Nanobody variants against a YgiT-type zinc finger

The target was a YgiT-type zinc finger from Bacillota.

Target sequence: MNCFVCRGWMKEEKTAFMVEIDKQIIIVKNVPSRRCTQCGETTYADDVAHELERIVNELRKSPVEVSIVDYEAKPAA

Starting nanobody, numbered sequentially rather than by an antibody scheme: EVQLLESGGGEVQPGGSLRLSCAASGFTSVFYRESWYRQAPGKQREWVSTIDVFGIIFYAESVKGRFTISRDNAKNTLYLQMSSLRAEDTAVYYCAKRPHGYFNSYYDGDAGIYWGQGTLVTVKP

Structure prediction before any mutation:
Amino acid sequence: MNCFVCRGWMKEEKTAFMVEIDKQIIIVKNVPSRRCTQCGETTYADDVAHELERIVNELRKSPVEVSIVDYEAKPAA
Amino acid sequence: EVQLLESGGGEVQPGGSLRLSCAASGFTSVFYRESWYRQAPGKQREWVSTIDVFGIIFYAESVKGRFTISRDNAKNTLYLQMSSLRAEDTAVYYCAKRPHGYFNSYYDGDAGIYWGQGTLVTVKP
């Protein structure tokens, strides 16, 4: 229940994940998350973190500058 | 090479004010959570305030209404304006930057956090 950073209340919610890697911007919307109501710190369950990593790695194969995808959408294999 | 350099600490009387600065250099992303933390003698480091990647500002309850966090993007500098200072505010104050999301894993909240060296704030009894 307590936030690791500030000991505030953690709430489950969908959040946007954003990262910039090698000048490529990747945004993943609607990620199942736990977010602190006091400081906004966001954490993910292990399976969600692994899926985020997979999604990011797939998107990095393309030479586009900006990618915005929905976590809940199934990417093509 | 990334660097965070705090300044503005010093001694102040109770009820006084100080403005802390944190100059950042070498950072290439815009997706950071920027925070102030503090560590009093003999205590664990505690969170004070954050500006998140969306520009949303958060404060610890103990400083709410007395401290104001702000950022000057042109100077790449984070500020903490402290007012109505109390003896319990005495601590070494650290600025920190953490990449949004990519380092917000369940396992380690400290991994990937860039820290400054700290600046001492002493509020006289």

Each effect reported here was computed from a predicted structure of the interface, and nothing was measured.

Trial 1 made Y106N in CDR3, with the starting design as the reference. Tyr106 had no stable contact with the target. The predicted effect was neutral. Asn106 found no partner either, although the binder's His100 gained packing against target Phe17. The ring at position 106 probably contributed little.

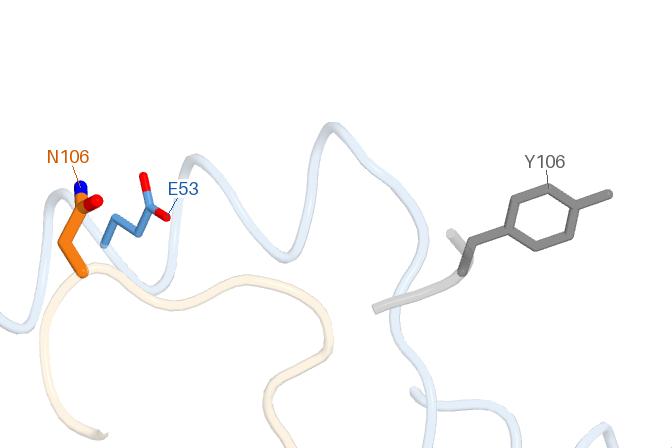
Y106N near target Glu53, with the old binder laid onto the new pose, the old side chain in gray, the new one in orange and the target residue in blue. The close-ups each come from a single predicted structure, whose polar contacts are dashed; the discussion ignores those that don't recur across predictions.

In trial 2, V53A shortened a CDR2 valine that rested against target Met18. This left the prediction essentially unchanged. Ala53 only grazed Met18, while the binder's Val30 and Phe54 picked up contacts with target Glu20 and Ala16, respectively. The valine's packing may have been minor, or those gains may have offset its loss.

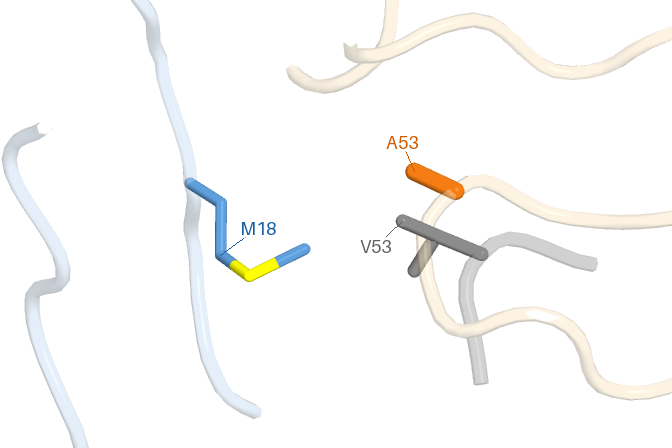
V53A beside target Met18.

Trial 3, N104Y, put an aromatic ring in CDR3 where the asparagine had made no lasting contact. The edit was neutral in predicted effect. Tyr104 lay against Glu53 in a target helix, but a ring touching a charged, probably exposed side chain seemed to add little.

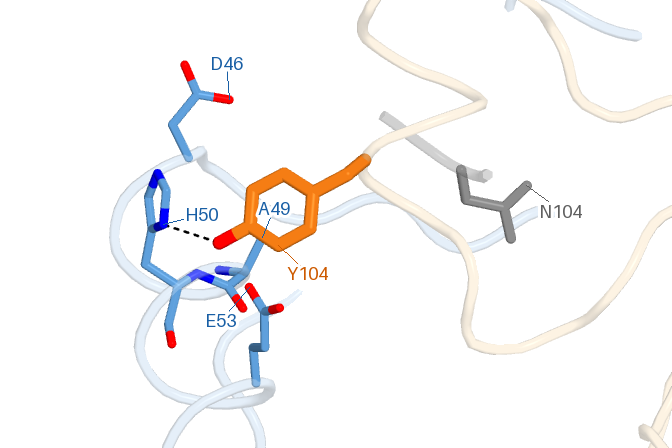
N104Y with target Asp46, Ala49, His50 and Glu53, the old binder superimposed on the new pose.

Trial 4 tested R33H in CDR1. Arg33 formed a salt bridge with target Glu41 and hydrogen bonds to the backbone of target Cys39 and Gly40. The predicted effect was strongly negative. The complex could not be modelled reliably, so no contacts could be assigned to His33. Histidine is shorter and mostly uncharged, and it presumably could not serve both the carboxylate and the backbone as arginine had.

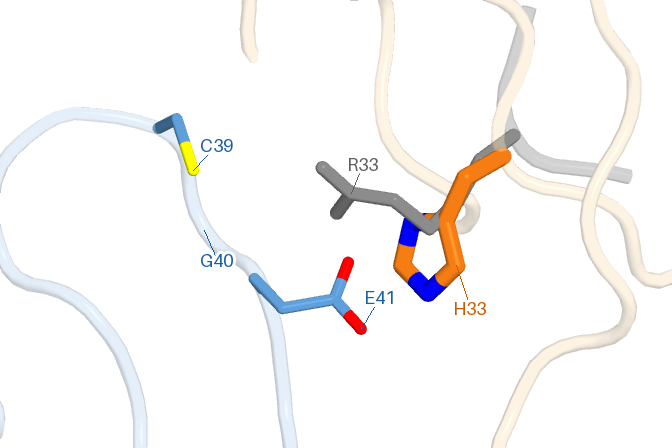
R33H with target Cys39, Gly40 and Glu41.

In trial 5, Y102F removed the hydroxyl from a CDR3 tyrosine that lightly touched target Phe17. No appreciable effect was predicted. Phe102 kept the same marginal contact, which suggested that the hydroxyl had no important role at the interface.

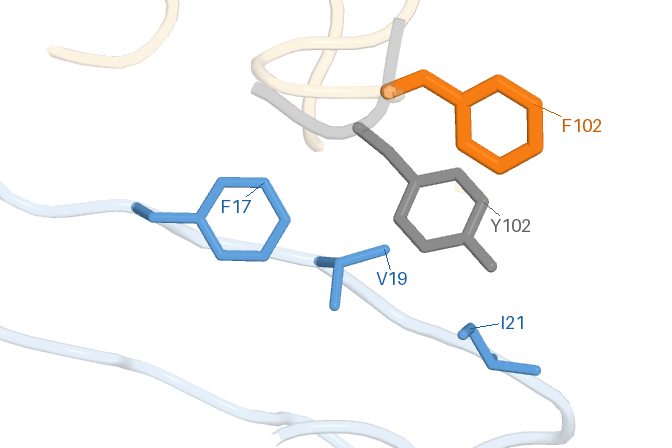
Y102F with target Phe17, Val19 and Ile21.

Trial 6, F54R, replaced a CDR2 ring that packed against target Met18 with a positively charged side chain. The predicted effect was neutral. Arg54 still lay on Met18 but brought its charge close to target Arg35. Elsewhere, the binder's Arg33 gained packing with target Cys39, and its Tyr106 with target Tyr44. Arginine's long chain and flat end may have stood in for the ring, with the added contacts balancing any repulsion.

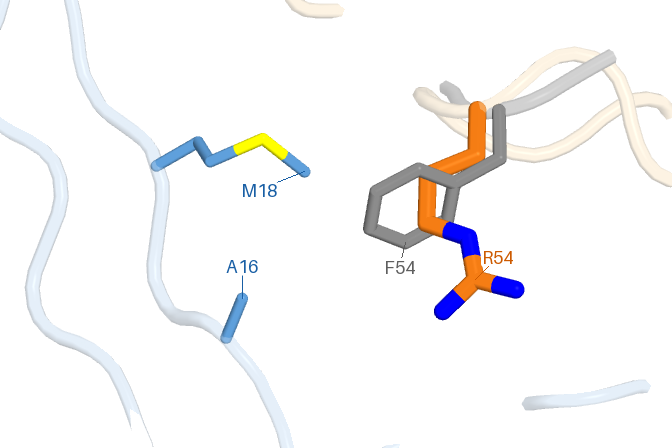
F54R beside target Ala16 and Met18.

Trial 7 made R33K, keeping the positive charge at the position that bonded to target Glu41 and the backbone of Cys39 and Gly40. Its predicted effect was negative, and the variant gave no trustworthy model of the complex. Together with R33H, this suggested that charge helped but was insufficient. Lysine's single amino group cannot spread hydrogen bonds as widely as arginine's guanidinium group.

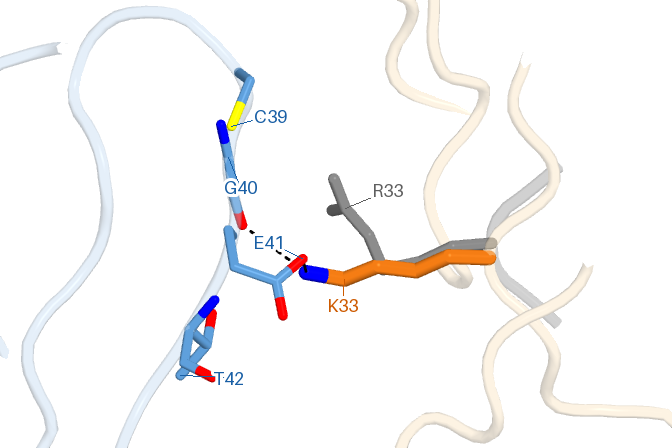
R33K with target Cys39, Gly40, Glu41 and Thr42.

In trial 8, I56E placed an acid in CDR2, where Ile56 had no consistent contact with the target. The predicted effect was positive, and the variant became the reference. Glu56 formed a salt bridge with target Arg35, which already paired with the binder's Asp52, and the binder's Phe54 gained packing against target Ala16. The likely benefit was that an idle hydrophobic residue had become a second partner for the target's positive charge.

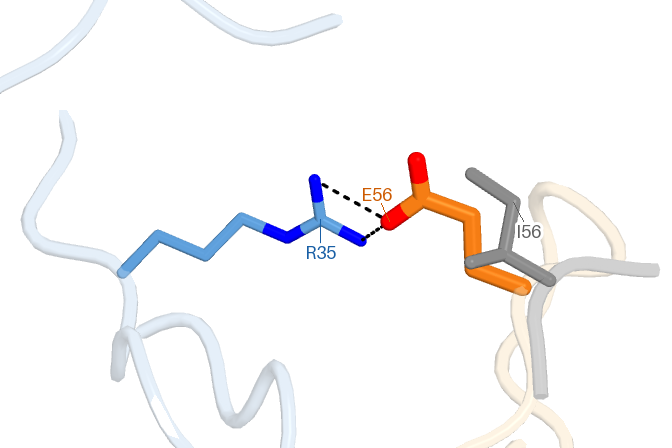
I56E beside target Arg35.

Trial 9 added H100A to the I56E reference. In CDR3, His100 hydrogen bonded to the backbone of target Ala16 and packed against target Met18. The predicted effect was strongly positive, making I56E+H100A the reference. Ala100 kept the Met18 contact without the hydrogen bond. The binder's Val30 gained packing with target Glu20, while its Phe31 lost packing with target Val19 and Glu20, and its Arg33 lost the bond to target Gly40. These contacts alone did not explain the gain. Possibly the smaller side chain let CDR3 settle more comfortably against the target strand carrying Met18.

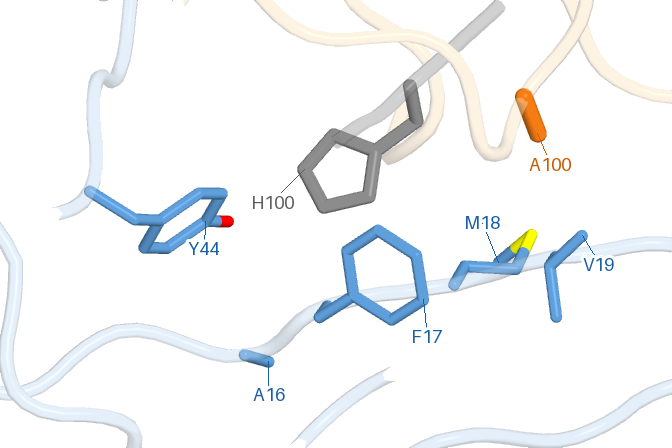
H100A with target Ala16, Phe17, Met18, Val19 and Tyr44.

Trial 10, F54I, exchanged the ring lying on target Ala16 and Met18 for a branched aliphatic side chain. A large negative effect was predicted. Ile54 barely reached Met18. The binder's Phe31 lost its packing with target Ile25, as did its Ala100 with Met18, although its Tyr106 gained a contact with target Tyr44. Hydrophobicity alone appeared insufficient. Isoleucine lacks the reach and flat surface shared by phenylalanine and arginine, though arginine had been tested on an earlier reference.

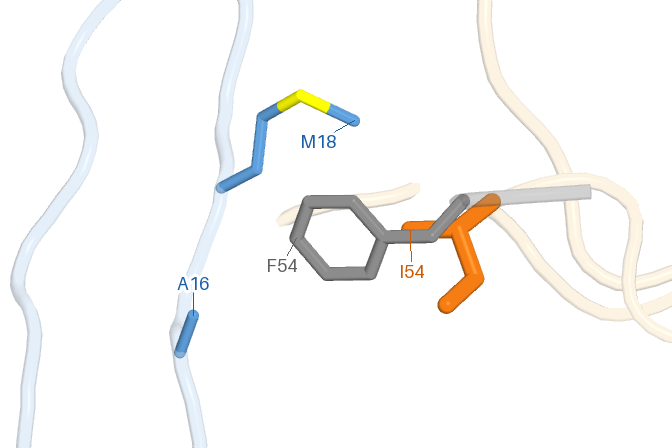
F54I beside target Ala16 and Met18.

In trial 11, A100W put the largest side chain in place of the alanine touching target Met18. The predicted effect was strongly negative. Trp100 still contacted Met18, but the main-chain hydrogen bond between that residue and the binder's Gly101 disappeared. So did the packing of binder Val30 on target Glu20 and of binder Phe54 on target Ala16. With alanine ahead of both histidine and tryptophan, bulk here probably hindered close pairing of the two backbones.

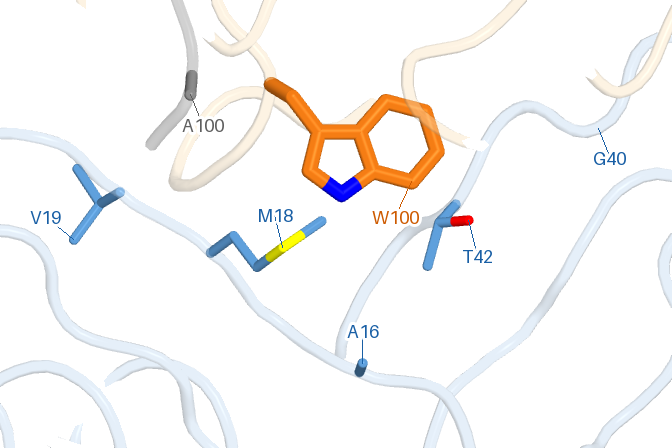
A100W with target Ala16, Met18, Val19, Gly40 and Thr42.

Trial 12 tested S29K in CDR1, where Ser29 made only a glancing contact with target Glu20. The edit had a positive predicted effect, and S29K+I56E+H100A became the reference. Lys29 packed against Glu20 and hydrogen bonded to its backbone, while the binder's Val53 gained packing with target Met18. The longer side chain probably helped by reaching the target strand. Opposite charges may also have contributed, although no salt bridge was modelled.

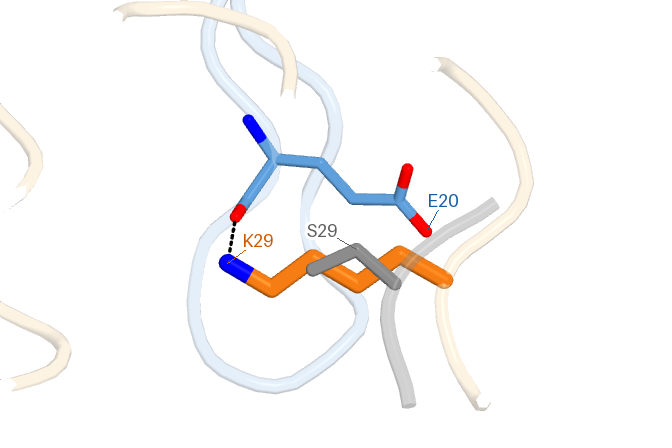
S29K beside target Glu20.

Trial 13 made F54Q. In this reference, Phe54 lay against target Ala16, Met18 and Ile27. The predicted effect was large and negative. Gln54 retained only Met18. The binder also lost the packing of Val53 on that residue, along with backbone hydrogen bonds linking its Phe31 to target Glu20 and its Glu61 to target Gln38. Polar and shorter than arginine, glutamine probably covered too little of this hydrophobic patch to hold the surrounding contacts in place.

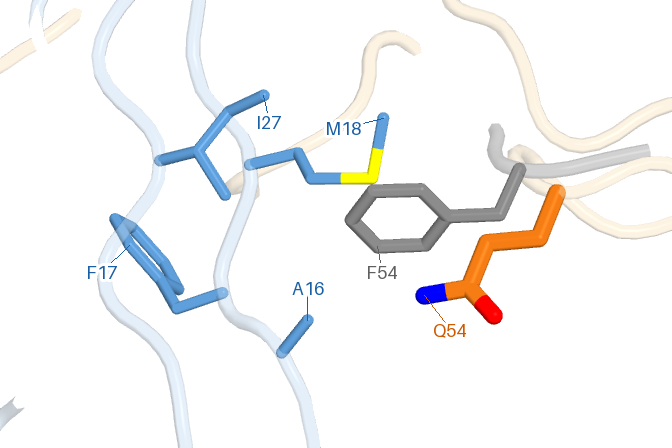
F54Q with target Ala16, Phe17, Met18 and Ile27.

In trial 14, V30E introduced an acid at a CDR1 position joined to target Glu20 by a backbone hydrogen bond. The prediction hardly moved. Glu30 preserved the bond, with no evident penalty for sharing its partner's charge. A contact made through the backbone plausibly depended little on the side chain.

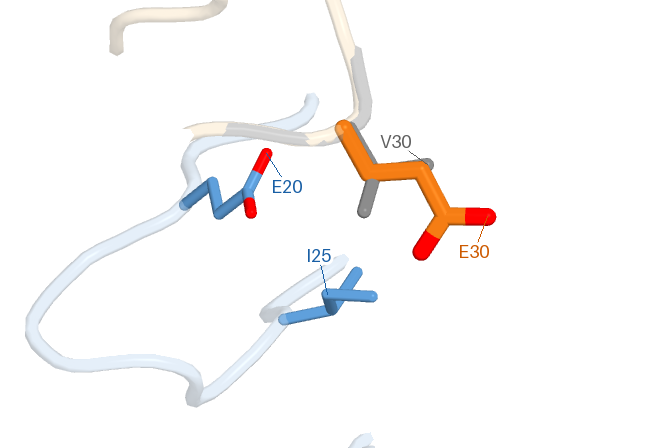
V30E with target Glu20 and Ile25.

Trial 15, V30S, put a small polar residue in place of the same valine, with its backbone bond to target Glu20. The predicted effect was again neutral. Ser30 kept the bond too. Hydrophobic, acidic and small polar residues thus fared alike, supporting the view that the main chain did the work here.

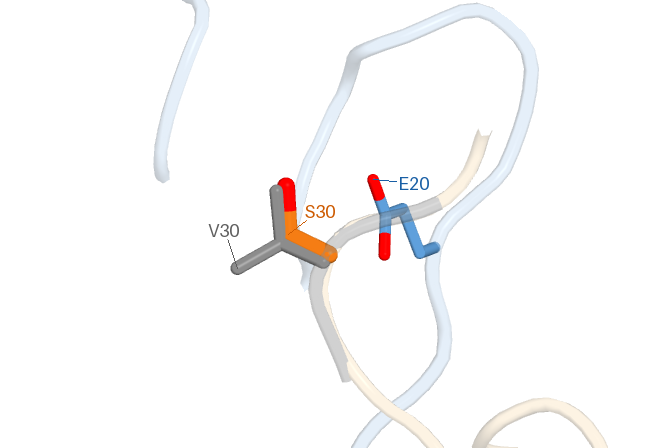
V30S beside target Glu20.

Trial 16 tested Y107L in CDR3, where Tyr107 rested on target Ile21 and Glu53. The edit came out neutral in the prediction. Leu107 only brushed those two residues and target Arg60. Since looser packing carried no clear cost, the tyrosine's contacts were probably of secondary importance.

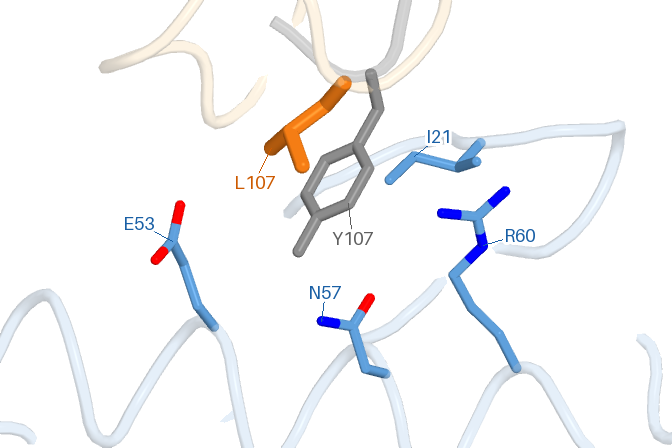
Y107L with target Ile21, Glu53, Asn57 and Arg60.

In trial 17, D108N removed the charge from a CDR3 aspartate that had no persistent target contact. The predicted effect was negligible. Asn108 likewise stayed clear of the target, which probably explained why the charge made little difference.

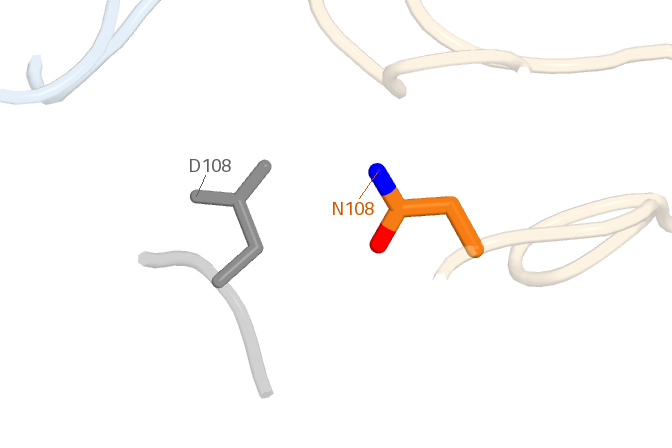
D108N, with the old binder laid onto the new pose and no target residue near enough to draw.

The best design overall was S29K+I56E+H100A. Relative to the start, the combined predicted effect was strongly positive, and the interface was modelled with confidence.

Final sequence: EVQLLESGGGEVQPGGSLRLSCAASGFTKVFYRESWYRQAPGKQREWVSTIDVFGEIFYAESVKGRFTISRDNAKNTLYLQMSSLRAEDTAVYYCAKRPAGYFNSYYDGDAGIYWGQGTLVTVKP

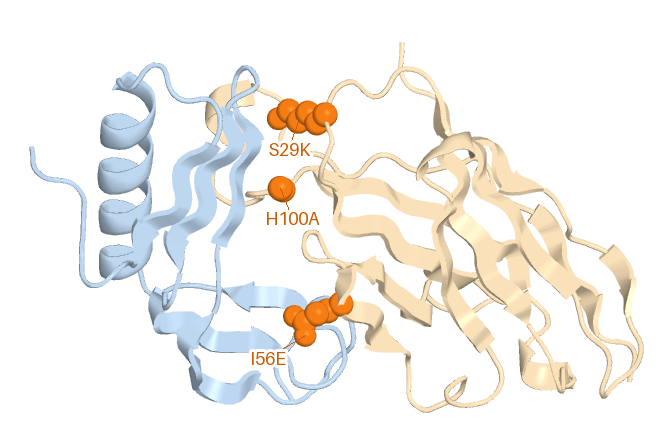
The whole final complex, with the target in pale blue, the binder in pale orange and the side chains of S29K+I56E+H100A as orange spheres.

Taken together, the predictions favored a binder that fitted closely along the target from Ala16 to Glu20. That meant a small residue, alanine, at binder position 100, next to the backbone bond from Gly101 to target Met18. It also meant phenylalanine at position 54 to cover target Ala16, Met18 and Ile27, and a long side chain such as lysine at position 29 to reach target Glu20. Among the charged contacts, the predictions favored arginine at binder position 33 for target Glu41 and the nearby backbone, and an acid at position 56 to join Asp52 at target Arg35.

Several other binder residues contributed to the final model but were never varied. Phe31 packed against target Met18 and Ile25, and Phe103 against target Phe17, Tyr44, Ala49 and Leu52. The binder's Tyr37, Trp47 and Phe58 covered the target's cysteine-bearing loops, and its Arg98 formed a second salt bridge with target Glu41. Binder positions 30, 53, 102, 104, 106, 107 and 108 tolerated the edits tried without a clear gain. The changes to avoid, according to the predictions, were histidine or lysine in place of Arg33, isoleucine or glutamine in place of Phe54, and a bulky side chain at position 100.